# Side-chain replacements in a nanobody designed against a DUF2383 protein

The starting design is a nanobody (VHH) modelled against a DUF2383 domain-containing protein from *Phaeodactylibacter*, where it spans a helical surface and an adjoining proline-rich loop. Every structure described here, and every gain, loss or lack of change, is a computational estimate and not a measurement.

Target sequence: MANNQDKPWNKKRYDANTHASGIALINNLMMRNKDAEERYREAAAVATDESLVQYLESLARYRNSLYEPLFEWMNALPPTPMPISKQSRSYLYEHWGDFREALLLNNKSKVVEFCEDSEKKISRAYREAVAQTGVPKDINEFLNKQLQHILKIRRKVERMETVPMLHDNDF

Starting nanobody, numbered sequentially: QVQLVESGGGLVQAGGSLRLSCAASGFTSFIVYTAWYRQAPGKEREWVAAISNERNIKKYADSVKGRFTISRDNAKNTVYLQMNSLKPEDTAVYYCYVLSFESYWGQGTQVTVSA

Computed backbone of the complex, before any changes:
């Protein structure tokens, strides 16, 4: 039960604009991770190649692992909620038709390319969020930790050839 | 296509109770939370209560804690705000808000608490 609302980072460090900016960043990244997770899980259900299924499912689990702490952040903060009028959809949501076609044709290299572009776009969103000024320091540090973990995973994938083999301990 | 319909507002004497409902339809996407906001004349809209879709985490503004209860009926896709021990200061238009990939607002329902 998240009932500790008196931590210094929750109350003593925020003015209204700084607090709203931090919530908006957390919410944007939370939704990007969730949307990507859903796209990877749907792709895994369509794919027939076992190595692609394992790859897509590993990406889905990873996105969920980054989503969960962001969700906890949203629930731990006392809401002075600014209405959030628009959320970013994932790269794969926006390119779903072409991605699904690649899956159905069992075009492994094209499927991996779509997934790498998806991961690259989320990484860019994290870089932009970490670079933003006027955001609470504890939120910035948290997002930067997620960014650094993302970059570590991407460096591992760069050394892999056709279909990356990612295991739970690579995360 | 997506609709939020609030109901249950009205005129009540101080110390009384009202139950607000927010019926949601047309949602096929992930929902993060449903919340109630209120806006009194001449004041900024303020948050009142929220319930997350995942794990039913409930949160309340300090001004209503202990008096208001938020709940959800999944079978009816409806979120409720039970308002007890109402005070004249609770007089406002109450808005339902749903956070998904987009933000959705209801049209609002008037609550008036007379002394």

In CDR1, F30 and V32 cover the target's M30, M31 and K34, while F101 of CDR3 reaches M31 from nearby. CDR2 gathers around the target's F71, and the nanobody's framework residues Y37, W47 and W105 lie along the loop at P79, P81 and P83. Each mutant is made from, and compared with, the best design so far, called the baseline.

## Y33N

Y33 in CDR1 only grazes the target's M74. Replacing it with asparagine gives a predicted loss. N33 holds no lasting contact, and its neighbour V32 leaves the target's M31, although the nanobody's E54 gains a salt bridge to K34. The tyrosine may help shape CDR1.

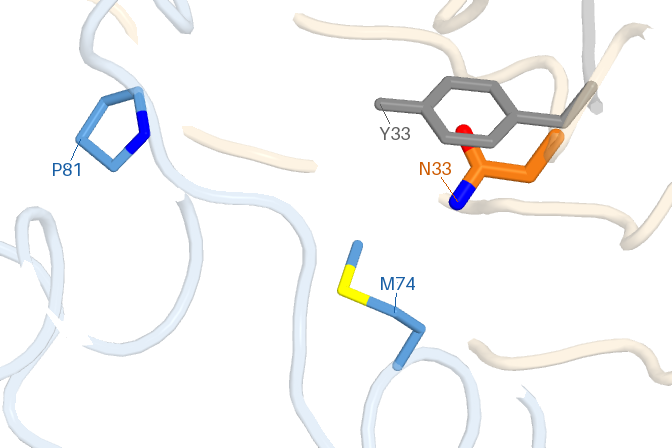
Y33N beside target M74 and P81, with the old side chain in gray, the new one in orange and target residues in blue. Each close-up shows one of several predicted models, with close polar atoms joined by dashes; only those that persist from model to model count as bonds in the text.

## Y33A

The same tyrosine, with its light touch on the target's M74, is cut back to alanine. This mutant underperforms badly in silico, and the complex can no longer be modelled with confidence. So slight a contact cannot explain this, which suggests a structural role for the ring.

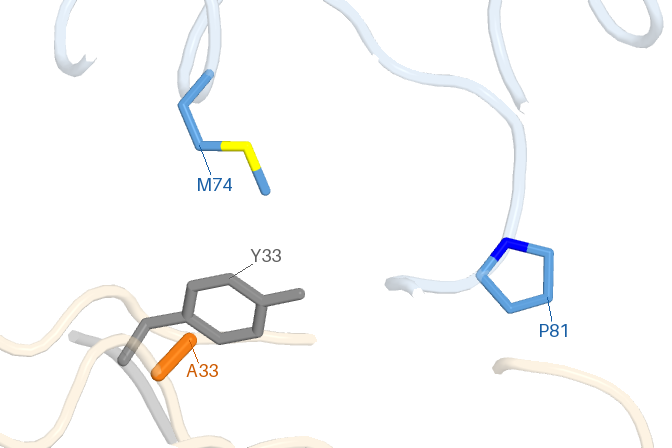
Y33A with target M74 and P81.

## F101W

F101 in CDR3 lies against the target's M31, D35 and R89 and shares a backbone hydrogen bond with Q87. Tryptophan brings a predicted gain, and this mutant becomes the baseline. W101 keeps M31 and R89, trades D35 for R32 and gives up the Q87 bond. Its broader ring plausibly suits a surface of methionine and long arginine side chains. Elsewhere, the nanobody's Y37 bonds to the backbone of P79, A50 meets that proline, and E54 pairs with K34.

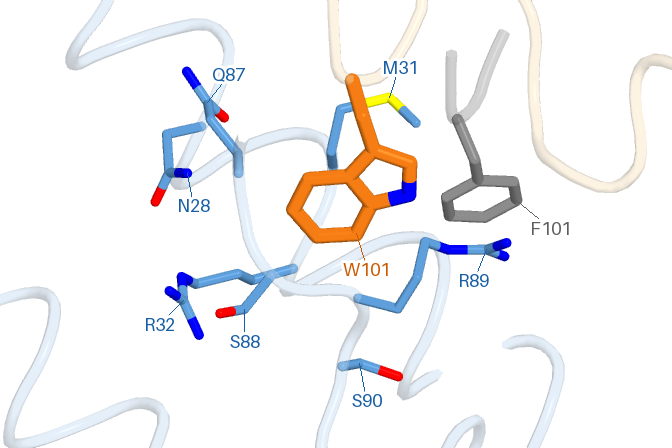
F101W among target N28, M31, R32, Q87 and R89.

## I57V

I57 in CDR2 rests on the target's F71 and N75. Shortening it to valine is expected to hurt considerably. V57 reaches only N75, and the nanobody's L99 and S100 both lose hold of the target's N27. The missing methyl group appears to be needed to reach the F71 ring.

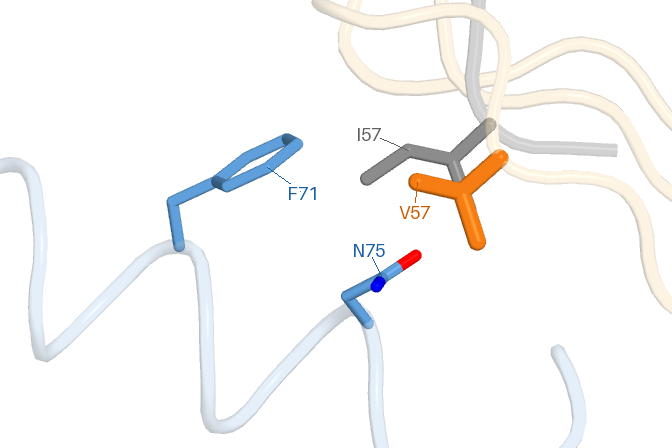
I57V with target F71 and N75.

## S103L

In the baseline, S103 of CDR3 hydrogen-bonds to the backbone of the target's M82. Leucine here produces a large predicted loss. L103 finds the target's I84 but has no hydroxyl for that bond, and the nanobody's Y97–M82 and S100–N27 bonds to the target also disappear. A small polar residue probably keeps CDR3 aligned with the loop.

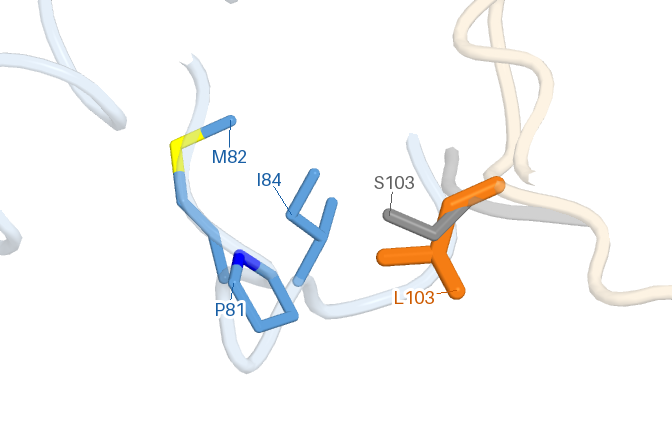
S103L beside target P81, M82 and I84.

## S100Y

S100 in CDR3 uses its backbone to hydrogen-bond with the target's N27. With tyrosine, the prediction is essentially unchanged and the baseline stands. The bond survives and the ring reaches the target's M31, but the nanobody's Y33 and A50 leave P79, and K59 loses its bond to L77. These changes may cancel out.

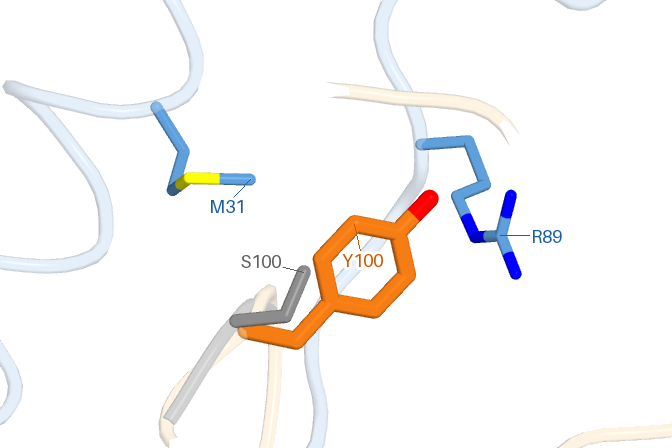
S100Y with target M31 and R89.

## L99W

L99 in CDR3 sits against the target's N27 and M82. The tryptophan mutant underperforms by a wide margin in silico. W99 bonds to N27 and spreads across I84, S85 and Q87, but leaves M82. The hydrogen bonds from the nanobody's Y37, S100 and S103 are lost, suggesting that the bulky ring gains its contacts by unseating its neighbours.

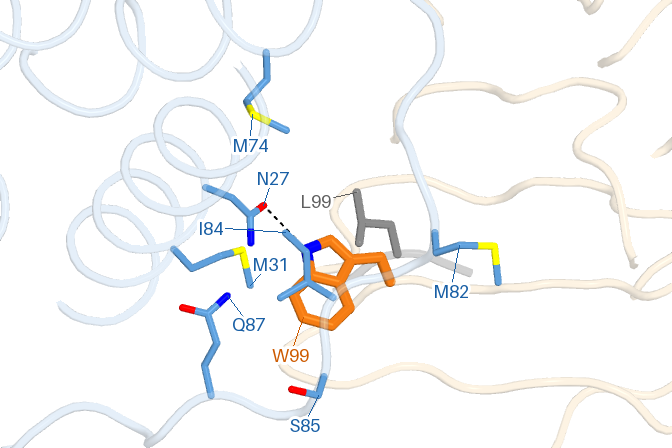
L99W among target N27, M82, I84, S85 and Q87.

## S52Y

S52 in CDR2 touches the target's F71. Tyrosine is expected to help, and it joins W101 in the baseline. Y52 contacts both F71 and P79, probably filling space between helix and loop that serine leaves open. The nanobody's K59 gains a hydrogen bond to N75, while its E54 and R55 lose salt bridges to K34 and E68, respectively.

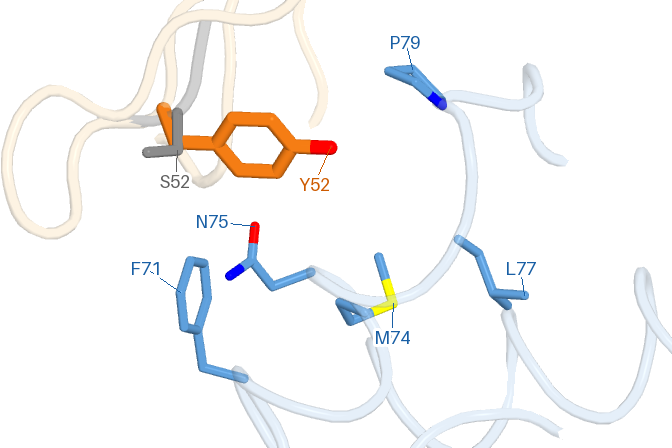
S52Y with target F71, M74, N75, L77 and P79.

## R55N

R55 in CDR2 forms a salt bridge with the target's E72. Exchanging it for asparagine leads to a predicted loss. Shorter and uncharged, N55 makes no persistent contact, and the missing charge pair is the likely cause.

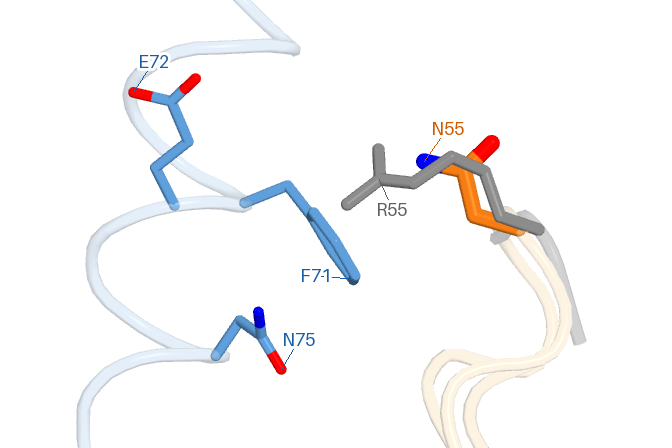
R55N near target F71, E72 and N75.

## E54S

E54 in CDR2 hydrogen-bonds to the target's Y67 and leans on F71. Serine performs about as well in silico and is not carried forward. S54 preserves both interactions, and the nanobody's R55 now touches F71 too. The position seems to need a hydrogen-bonding group more than a negative charge.

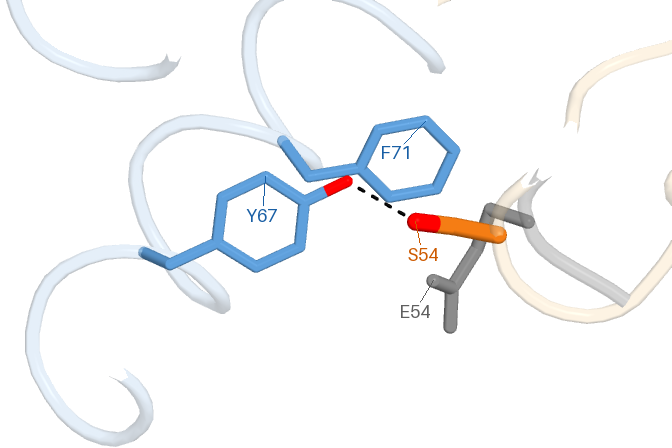
E54S with target Y67 and F71.

## Y33W

In the current baseline, the nanobody's Y33 lies against the target's P79. Enlarging it to tryptophan is expected to hurt. W33 keeps P79 and adds T80, and the nanobody's E102 reaches K86, so the contacts do not explain the result. Since smaller residues also fall short, tyrosine may simply fit this space best.

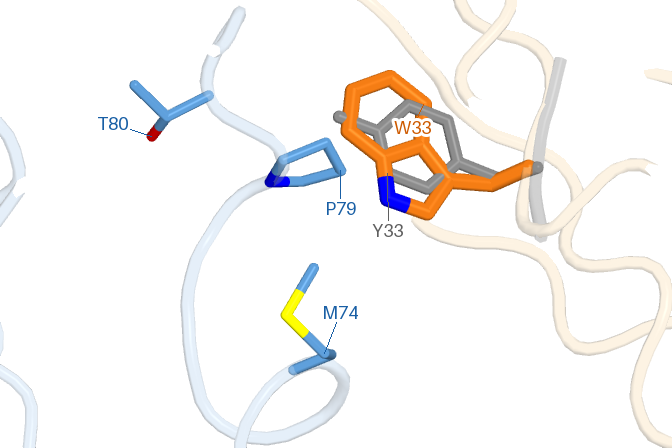
Y33W beside target M74, P79 and T80.

## F30Y

F30 in CDR1 contacts the target's M31, K34 and Y67. Adding a hydroxyl is neutral in the prediction, so phenylalanine stays. Y30 retains M31 and K34 and now meets Y67 through a hydrogen bond, which may only repay the cost of taking the hydroxyl out of water.

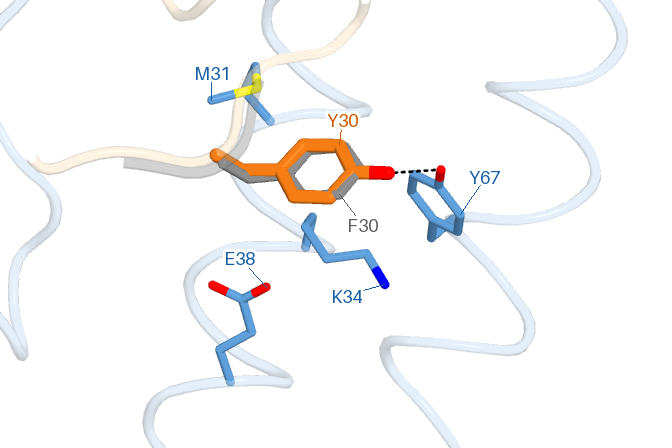
F30Y among target M31, K34, E38 and Y67.

## Y52W

The nanobody's Y52 spans the target's F71 and P79. Tryptophan at this position underperforms in silico. W52 keeps F71 but swaps P79 for M74 and N75, while the nanobody's F30 loses Y67. Like serine, it misses the proline, which supports the idea that linking helix and loop is what matters here.

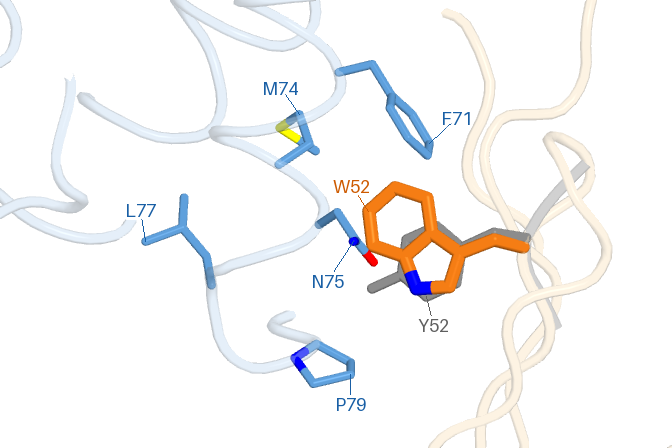
Y52W with target F71, M74, N75 and P79.

## I57T

I57 of CDR2, which now contacts only the target's F71, is replaced by threonine. The predicted loss is large. T57 merely brushes N75, and the nanobody's F30 again parts from Y67. Threonine and valine both branch as isoleucine does, yet both miss F71, pointing to a need for nonpolar length.

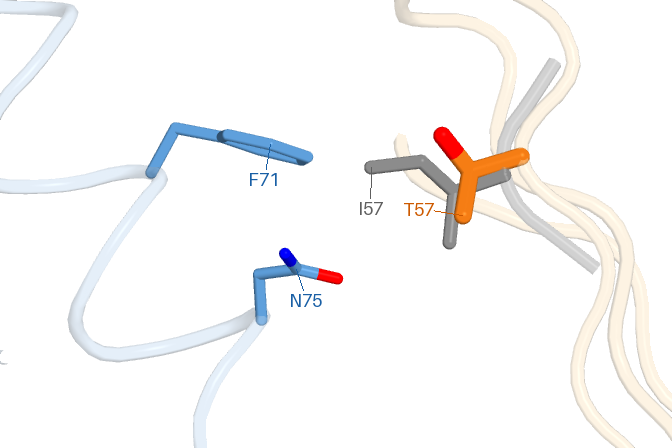
I57T with target F71 and N75.

## L99I

The nanobody's L99, against the target's N27 and M82, is changed to its isomer isoleucine. This replacement is expected to hurt. I99 keeps M82 but not N27, and the nanobody's S103 loses its bond to the M82 backbone, as it does with tryptophan at 99. Shape evidently counts here as well as size.

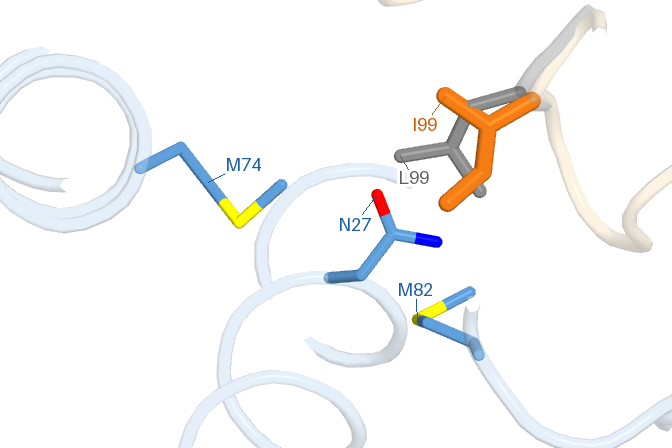
L99I beside target N27, M74 and M82.

## S29V

S29 in CDR1 has only glancing contact with the target's M31 and R89. Valine causes a large predicted loss. V29 still skims R89, while the adjacent F30 loses the target's Y67. These small changes do not account for so large an effect, though a branched residue might alter the conformation of CDR1.

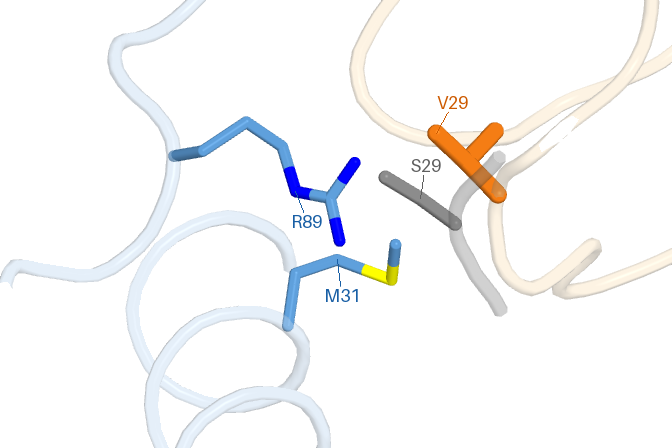
S29V near target M31 and R89.

## Y97D

Y97, at the base of CDR3, lies against the target's P81 and hydrogen-bonds to the M82 backbone. The aspartate mutant severely underperforms in silico and yields no reliable model of the complex. A short, charged side chain presumably can neither cover the proline nor reach the backbone beyond it.

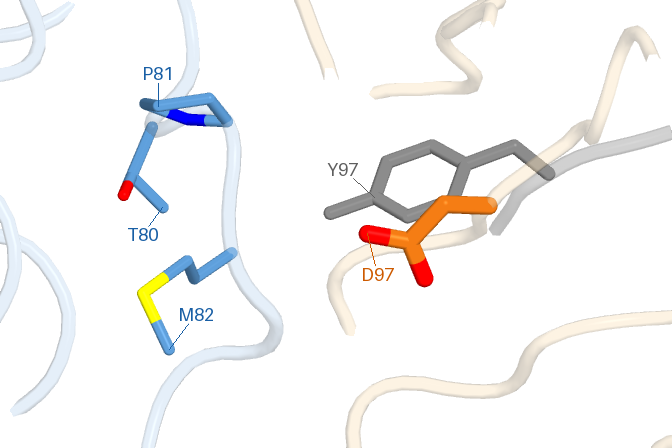
Y97D with target T80, P81 and M82.

## The final design

The best design overall is S52Y + F101W, which far outperforms the starting nanobody in silico and has a confidently predicted interface.

Final nanobody: QVQLVESGGGLVQAGGSLRLSCAASGFTSFIVYTAWYRQAPGKEREWVAAIYNERNIKKYADSVKGRFTISRDNAKNTVYLQMNSLKPEDTAVYYCYVLSWESYWGQGTQVTVSA

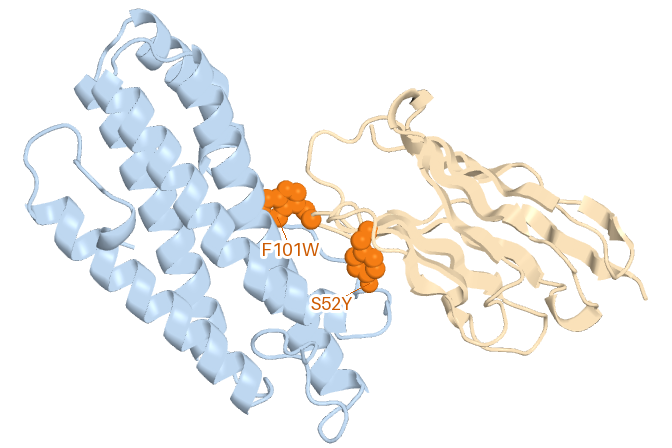
The final complex, with the target in pale blue, the nanobody in pale orange and the side chains changed from the start as orange spheres.

## What this target wants from a binder

On the helices, the predictions favor a broad aromatic side chain at nanobody position 101, covering the target's M31, R32 and R89. Around the target's F71, they favor tyrosine at 52 to span across to P79, isoleucine at 57 to reach the ring, and arginine at 55 to pair with E72.

Along the proline-rich loop, the preference is for rings against the prolines and hydrogen bonds to the backbone. The nanobody's Y33, Y37, W47, Y97 and W105 cover the target's P79 and P81, while Y97 and S103 bond to M82. Leucine at 99 fits between the target's N27 and M82, and serine is preferred to valine at 29. Nanobody positions 30, 54 and 100 each tolerate the alternative tried, without benefit.

The predictions argue against shortening the nanobody's side chains at 33, 55, 57 or 97, placing tryptophan at 33, 52 or 99, or trading the hydroxyl at 103 for nonpolar bulk. Added contacts are a poor guide by themselves, particularly when they cost the hydrogen bonds to the target's N27 and loop backbone.